# An antibody Fv at the phenylalanine site of an S4 domain

A phenylalanine sat at the end of a strand in the middle of this site, with aliphatic side chains beside it, basic residues on nearby helices and an acidic tail beyond. The target was an RNA-binding S4 domain-containing protein from the FCB group of bacteria, possibly a single domain of it. Structures and effects on binding were all computational calls, drawn from how a structure prediction model scored the interface, and none was measured.

Target sequence: MMRLDLYLKRCCLTKQRSEAKRACDNGIVEVDGQTAKAGRPVKVGQRLSISFLDQYLEVEITGLPMRNVSKTDARTYYEILRDDEREATDF

Starting Fv: VH: EVQLVESGGGVVQPGGSLRLSCVASGFTSNIQKTNWVRQAPGKGLEWVAFVRELLDKKYYAESVRGRFTISRDDSKNTVFLQMDSLRPEDTAIYYCAKDSYSFDGGQISSHFGHWGQGTLVTVSS VL: QSALTQPASVSGSPGQSITISCTGTTSDVGKLKYISWYQQHPGKAPKAIIFDVKYRPSGISNRFSGSKFGNTASLTISGLQAEDEADYYCAASVKKSRNLFGGGTKVTVL

A model of the two together, with the target as the first chain:
Amino acid sequence: MMRLDLYLKRCCLTKQRSEAKRACDNGIVEVDGQTAKAGRPVKVGQRLSISFLDQYLEVEITGLPMRNVSKTDARTYYEILRDDEREATDF
Amino acid sequence: EVQLVESGGGVVQPGGSLRLSCVASGFTSNIQKTNWVRQAPGKGLEWVAFVRELLDKKYYAESVRGRFTISRDDSKNTVFLQMDSLRPEDTAIYYCAKDSYSFDGGQISSHFGHWGQGTLVTVSS
Amino acid sequence: QSALTQPASVSGSPGQSITISCTGTTSDVGKLKYISWYQQHPGKAPKAIIFDVKYRPSGISNRFSGSKFGNTASLTISGLQAEDEADYYCAASVKKSRNLFGGGTKVTVL
Repeated sequence: MMRLDLYLKRCCLTKQRSEAKRACDNGIVEVDGQTAKAGRPVKVGQRLSISFLDQYLEVEITGLPMRNVSKTDARTYYEILRDDEREATDF
Repeated sequence: EVQLVESGGGVVQPGGSLRLSCVASGFTSNIQKTNWVRQAPGKGLEWVAFVRELLDKKYYAESVRGRFTISRDDSKNTVFLQMDSLRPEDTAIYYCAKDSYSFDGGQISSHFGHWGQGTLVTVSS
Repeated sequence: QSALTQPASVSGSPGQSITISCTGTTSDVGKLKYISWYQQHPGKAPKAIIFDVKYRPSGISNRFSGSKFGNTASLTISGLQAEDEADYYCAASVKKSRNLFGGGTKVTVL
């Protein structure tokens, strides 16, 4: 198992681990449909979603990178389930 | 350090074609859009198109829909703008811009945070 | 013309404050919650100076501030300096993920 914030950083879904922690603290990251904290352990087969301002991304975790990897290699550790445009709205 | 470099501009006749390139370096996230923004001589900025990195979703301004095609080569960190059926009104400096998502301060926003220096396209007889 | 309306020009003397408005004028603009502002000196690429209405990117002077009231966003430059003479553009992400720029405002330092 791997911490959610480390997974997000290593899979290049955030630039830094601190950004992953802030995303989790802001409640925009869910694991299996539940809001998740940065320290939440994640594993292969779980669904991870991120609600960016203008984009909704949902992936299935297919692997856990045990070290930093390139942007290209990072994409091999998840399968994209949804990548939808969102309209900017009030809260 | 992040950097964007455009190339491929030039002089072309109306009805002609050009392909612009934008080479990106220093970016460490796959959650980005690459945009083309143009500026006609003495005029303001006009957004042209963007592509999302993950699934290559593409969006175009009405002024270029059907004539311009944006694409990516992920292996070379390069985004292209194929411009067909060019018109004199397409004459402009074409900028490549990547939007930024910021999580600092608890805000998650998208803005044109990184710009190249532009490449000039002149469409003239 | 752009669906985001800016004055063509604004001028001020060194040390004064000036304000540039950006007003949404069509149904395509939607809410102006996510307005950004860009500075462009002659011959240079634009540079982001304000995002999400009021936040400054790293390295941008606190003399630049942003605000919004109703369907109008404002960029304020306090302590006006000669280097602030440039073109300024607002931008918004609108419906269908499209992006719009305002027509631009030339700032002149007298």

Binder residues carry the prefix H: or L: for the heavy or light chain and are numbered sequentially along each chain; target residues have no prefix. Each step was compared with the parent sequence, the best design up to that point.

## Around Phe52 and Asp54

The first step put tyrosine in place of H:Asn30 and lysine in place of H:Ile31, both in CDR-H1. Predicted affinity decreased sharply, and the edits were dropped. The asparagine had hydrogen-bonded to the backbones of Cys12 and Lys71, while the isoleucine lay against Leu13 and Phe52. The model could not place the variant with confidence. A bulky ring in a close polar fit, or a charge on a nonpolar patch, could each have been responsible.

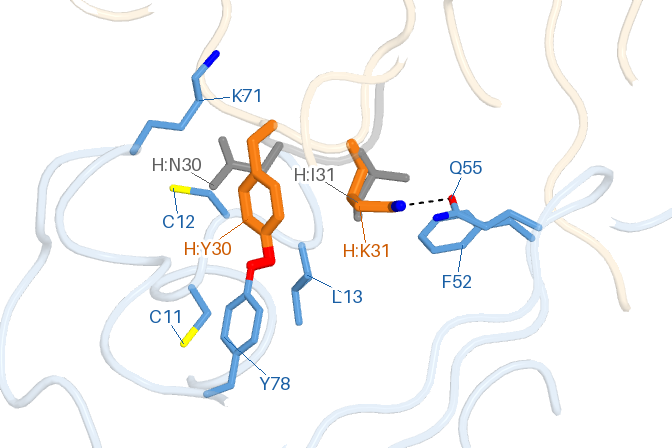
Tyrosine in place of H:Asn30 and lysine in place of H:Ile31 near Cys12, Leu13, Phe52 and Lys71, with old side chains gray, new ones orange and target residues blue. The close-ups each come from a single predicted structure, whose polar contacts are dashed; the discussion ignores those that don't recur across predictions.

Tryptophan in place of H:Arg52, in CDR-H2, was predicted to destabilize the complex and was not kept. Arginine had formed salt bridges with Asp54 and Glu85 and hydrogen bonds with Gln55 and the Asp54 backbone. The indole merely rested on Phe52 and Gln55, and neighboring contacts with Lys71, Arg75 and Ile80 were lost. Although H:Lys57 gained a salt bridge with Asp83, this acidic spot seemed to suit a cationic hydrogen-bond donor better.

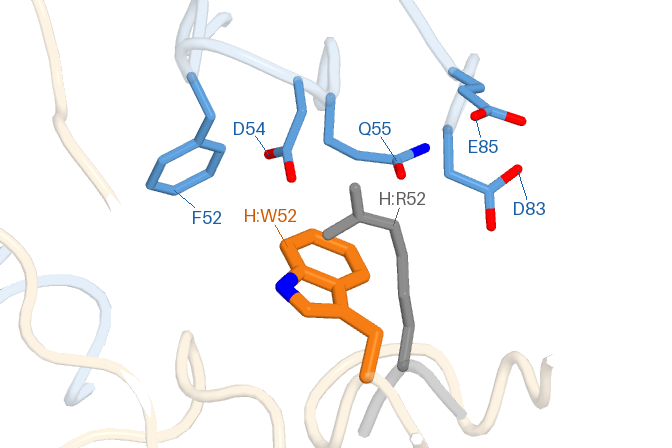
Tryptophan in place of H:Arg52, with Phe52, Asp54, Gln55, Asp83 and Glu85.

With asparagine in place of H:Ser110, in CDR-H3, the design scored level with the parent sequence, which was retained. Serine had only grazed Leu53 and Asp54. The amide hydrogen-bonded to Asp54, and H:Asp99 no longer sat close to that like charge. The new bond may have done little more than replace one to water.

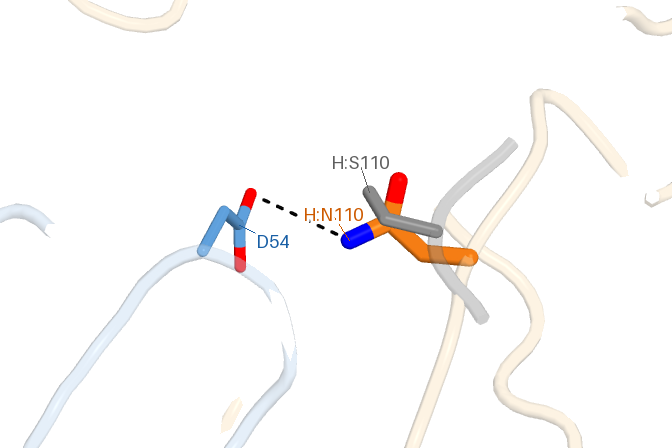
Asparagine in place of H:Ser110, beside Asp54.

## The flanking helices and strands

Aspartate in place of H:Leu54 (CDR-H2), together with tyrosine in place of H:Phe103 (CDR-H3), made the Fv far less likely to bind, by the model. Both edits were discarded. The leucine had nestled among Leu57, Arg75 and Ile80, and the phenylalanine had covered Glu19, Arg22 and Ala23 on a helix. No reliable pose emerged for the variant. Burying a carboxylate among aliphatic groups is usually costly, but the added hydroxyl could also have contributed.

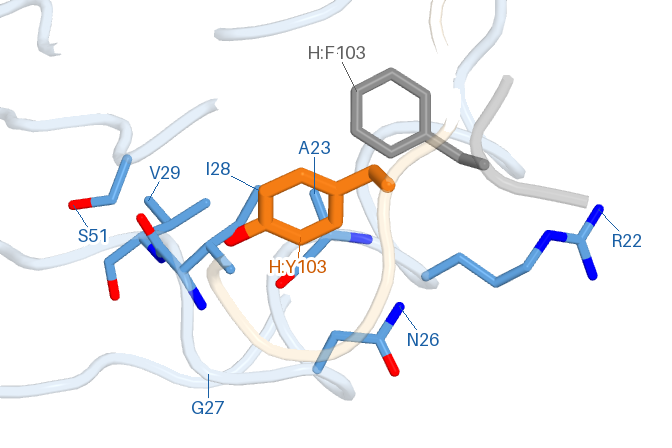
Tyrosine in place of H:Phe103 near Arg22, Ala23, Asn26 and Ile28, with the variant laid onto the earlier design's pose.

Serine in place of H:Gly105, in CDR-H3, was predicted to boost binding greatly, and this variant became the parent sequence. Glycine had made no lasting contact, and serine only brushed Asn26 and Ile28. Nearby, H:Ile108 gained a main-chain hydrogen bond with Leu53 and H:Asp99 was no longer close to Asp54, though H:Arg52 and H:Leu54 each lost a hydrogen bond. Serine's own contacts did not explain the gain; replacing a flexible glycine may have steadied the loop.

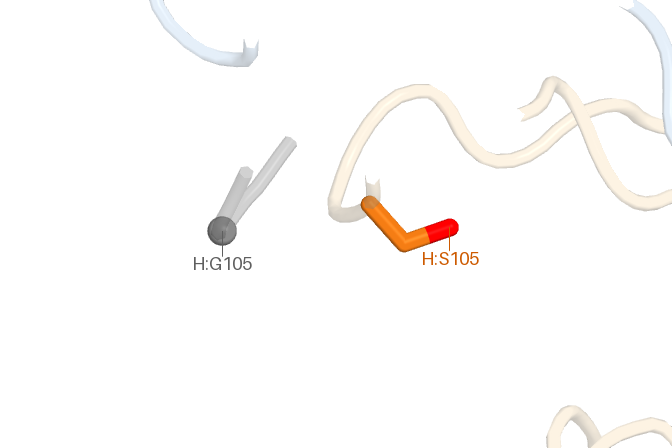
Serine in place of H:Gly105, with the old binder laid onto the new pose and no target residue close enough to draw.

Predicted affinity decreased with leucine in place of H:Ile108, so isoleucine stayed. Both isomers lay against Ile28 and Phe52, but isoleucine paired its backbone with Ser51 and Leu53, whereas leucine held only Leu53. Renewed contact between H:Leu54 and Arg75 did not compensate. Beta-branched residues favor extended backbones, which plausibly helped this segment align with the target's strand.

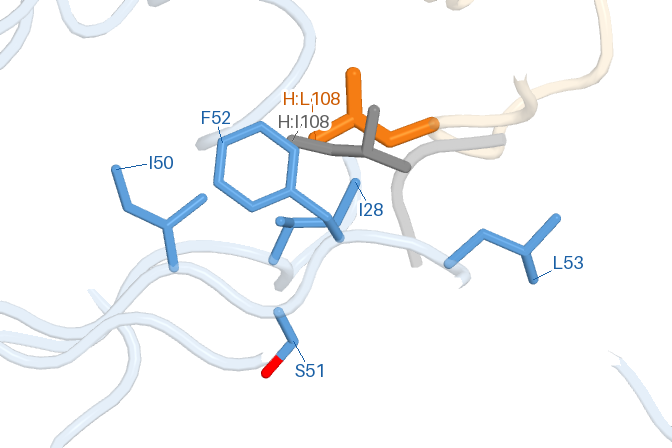
Leucine in place of H:Ile108, with Ile28, Ser51, Phe52 and Leu53.

A variant with asparagine in place of H:Asp104 (CDR-H3) and tyrosine in place of L:Ser97 (CDR-L3) scored below the parent sequence and was set aside. The aspartate's salt bridge with Arg22 disappeared, and the neutral amide found no regular partner. Tyrosine leaned on Glu85, which serine had scarcely reached. The lost ion pair was a plausible cause, although the edits were not tested separately.

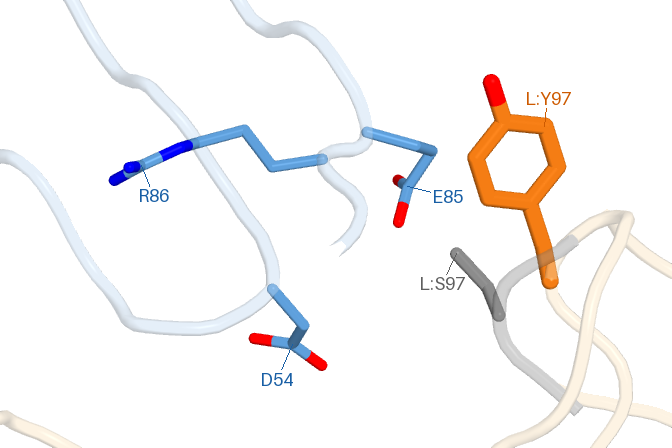
Tyrosine in place of L:Ser97, with Asp54, Glu85 and Arg86.

Threonine in place of H:Leu55, in CDR-H2, was predicted to stabilize the complex substantially and was carried forward. Like leucine, it lay against Ile80 and Asp83, but it also hydrogen-bonded to Asp83. With a methyl group and a hydroxyl, threonine appeared well matched to this boundary between nonpolar and acidic surface. Elsewhere, H:Leu54 gained contact with Arg75 and H:Gln107 with Ser51, while H:Ser29 lost Lys15.

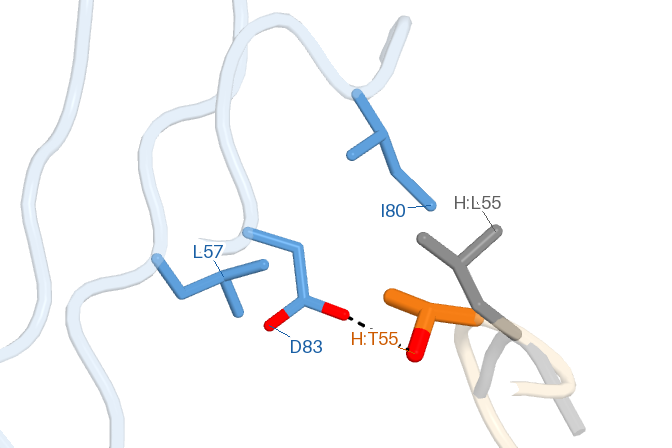
Threonine in place of H:Leu55, with Leu57, Ile80 and Asp83.

## The C-terminal tail and the segment from Ser51 to Asp54

Threonine in place of L:Gly30, in CDR-L1, left predicted affinity essentially unchanged and was not adopted. Glycine had skimmed Phe91; threonine met Ala88 and made a main-chain hydrogen bond with Asp90, and L:Lys31 also reached Ala88. Chain ends are often mobile, which may be why these additions counted for so little.

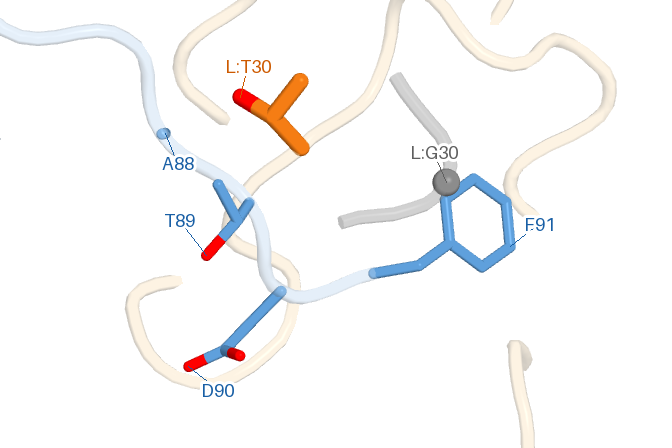
Threonine in place of L:Gly30 near Ala88, Asp90 and Phe91, with the old binder laid onto the new pose.

Lysine in place of H:Tyr101 (CDR-H3), combined with isoleucine in place of L:Val29 (CDR-L1), was predicted to diminish binding, and the parent sequence stood. The tyrosine had by then been only marginally in touch with Phe52. Lysine formed a salt bridge with Asp54, and H:Arg52 and L:Ser97 gained polar contacts with Glu85. However, H:Phe103 lost its backbone hydrogen bond to Asn26, and H:Gln107 left Ser51 and Phe52. Neither residue at the light-chain position engaged the target. The edits together seemed to disturb the seating of CDR-H3 more than the new ion pairs could repay.

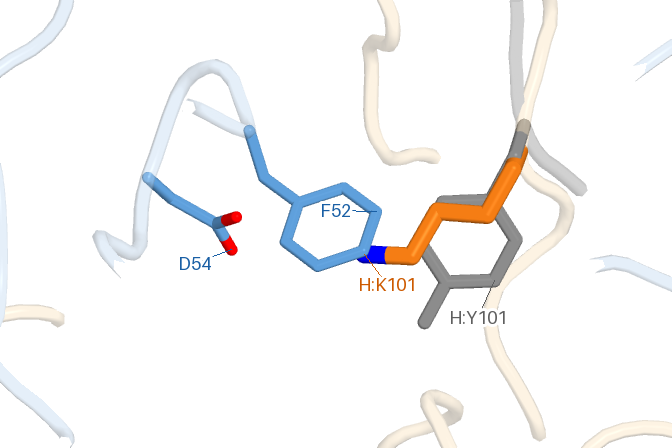
Lysine in place of H:Tyr101, with Phe52 and Asp54.

By the model, phenylalanine in place of L:Leu32, in CDR-L1, made binding neither more nor less likely, and it was not kept. Leucine had rested against Phe91, whereas the ring made no persistent contact, suggesting that this interaction was dispensable.

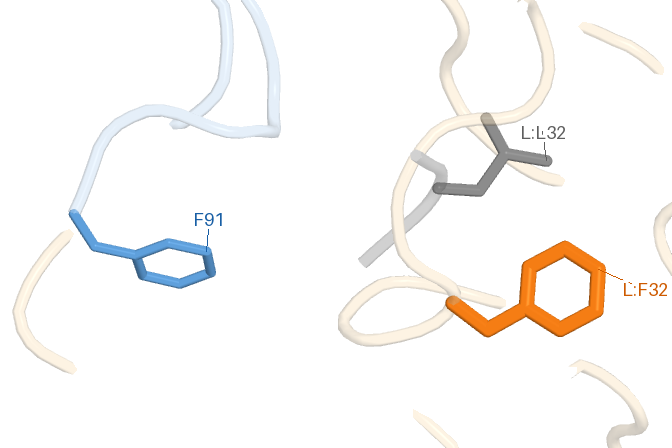
Phenylalanine in place of L:Leu32, near Phe91.

In the same loop, isoleucine in place of L:Leu32 and arginine in place of L:Tyr34 scored on a par with the parent sequence, which remained in use. Isoleucine gave up leucine's hold on Phe91, only grazing it and Asp90. Arginine preserved tyrosine's contact with Leu53 and added a salt bridge with Asp90. The changes may have offset each other, or both may have mattered little.

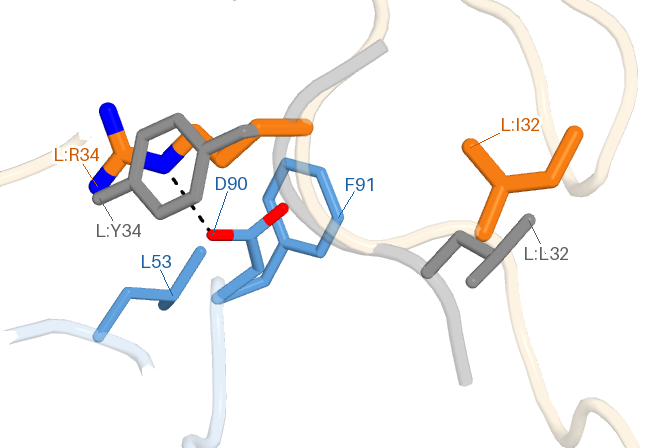
Isoleucine in place of L:Leu32 and arginine in place of L:Tyr34, with Leu53, Asp90 and Phe91.

Valine in place of L:Lys33, also in CDR-L1, had no appreciable effect on predicted affinity and was left behind. Lysine had lain against Asp90 and paired with its backbone; valine did not engage the target. H:Ser29 regained Lys15, while H:Asn30 lost Arg75. Once more, a tail contact appeared expendable.

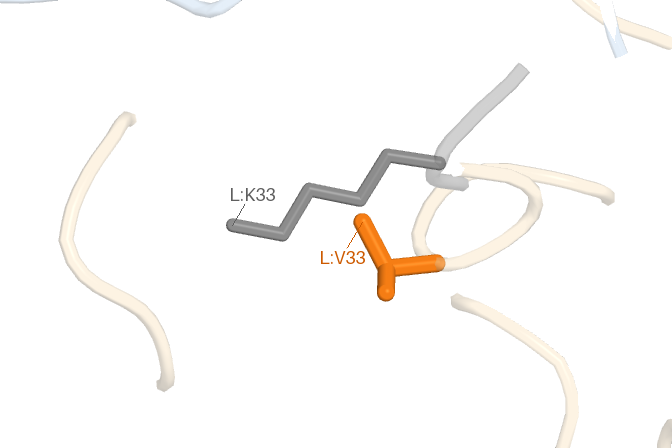
Valine in place of L:Lys33, with the old binder laid onto the new pose and no target residue near enough to draw.

Alanine in place of H:Gly106 and valine in place of H:Gln107, both in CDR-H3, increased predicted affinity and entered the parent sequence. Alanine, like glycine, lightly touched Asn26, Gly27, Ile28 and Ser51. Valine kept glutamine's contacts with Ser51, Phe52 and Leu53 but not Arg86. At the tail, L:Lys31 gained a main-chain hydrogen bond with Phe91, and L:Lys33 no longer rested on Asp90. A stiffer loop or a better nonpolar match could explain the gain, but neither edit was isolated.

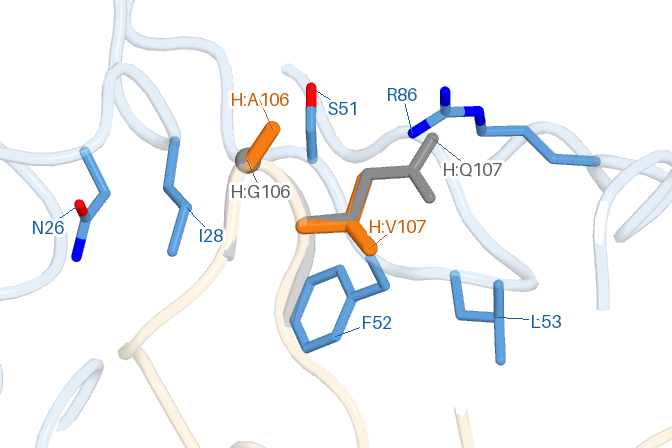
Alanine in place of H:Gly106 and valine in place of H:Gln107, with Asn26, Ile28, Ser51, Phe52, Leu53 and Arg86.

Asparagine in place of L:Lys31 (CDR-L1) and alanine in place of L:Val94 (CDR-L3) gave about the same predicted binding and were not retained. Lysine had lain on Phe91 and paired with its backbone, while asparagine made only a hydrogen bond to that backbone. Alanine just reached Thr89, where valine had no steady contact. The tail again seemed tolerant of rearrangement.

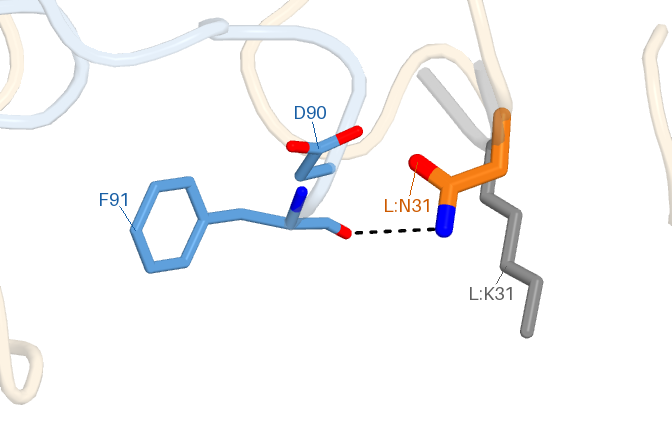
Asparagine in place of L:Lys31, with Asp90 and Phe91.

## The whole interface

The best design carried H:Thr55, H:Ser105, H:Ala106 and H:Val107, with the light chain unchanged. It scored far above the starting Fv, and its interface was modelled with confidence.

Final Fv: VH: EVQLVESGGGVVQPGGSLRLSCVASGFTSNIQKTNWVRQAPGKGLEWVAFVRELTDKKYYAESVRGRFTISRDDSKNTVFLQMDSLRPEDTAIYYCAKDSYSFDSAVISSHFGHWGQGTLVTVSS VL: QSALTQPASVSGSPGQSITISCTGTTSDVGKLKYISWYQQHPGKAPKAIIFDVKYRPSGISNRFSGSKFGNTASLTISGLQAEDEADYYCAASVKKSRNLFGGGTKVTVL

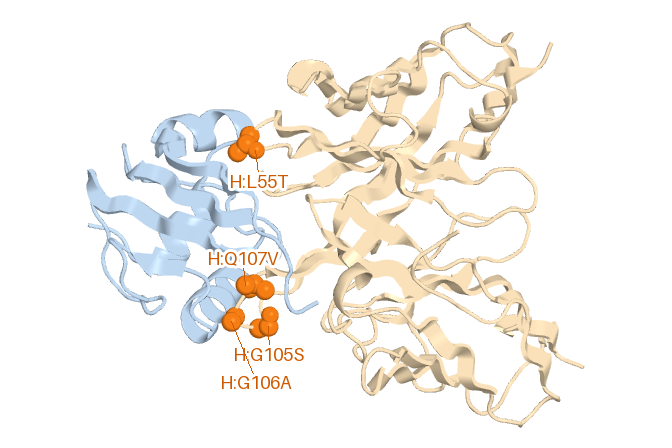
The final complex, with the target pale blue, the binder pale orange and side chains that differ from the start shown as orange spheres.

The predictions favored an interface carried by the heavy chain. At its center, beta-branched H:Ile108 covered Ile28 and Phe52 and paired with the Ser51 and Leu53 backbones, preceded by serine, alanine and valine at H:105 to H:107. Polar partners suited the charged rim: H:Thr55 for Asp83, H:Arg52 for Asp54 and, less certainly, H:Asp104 for Arg22. Paired edits also argued for keeping nonpolar H:Ile31, H:Leu54 and H:Phe103, along with H:Asn30 and H:Tyr101.

The predictions disfavored tryptophan at H:52, leucine at H:108, and combinations that put charge on the nonpolar patches or loosened CDR-H3. Extra contacts with Asp54 or the C-terminal tail did not in themselves raise predicted affinity.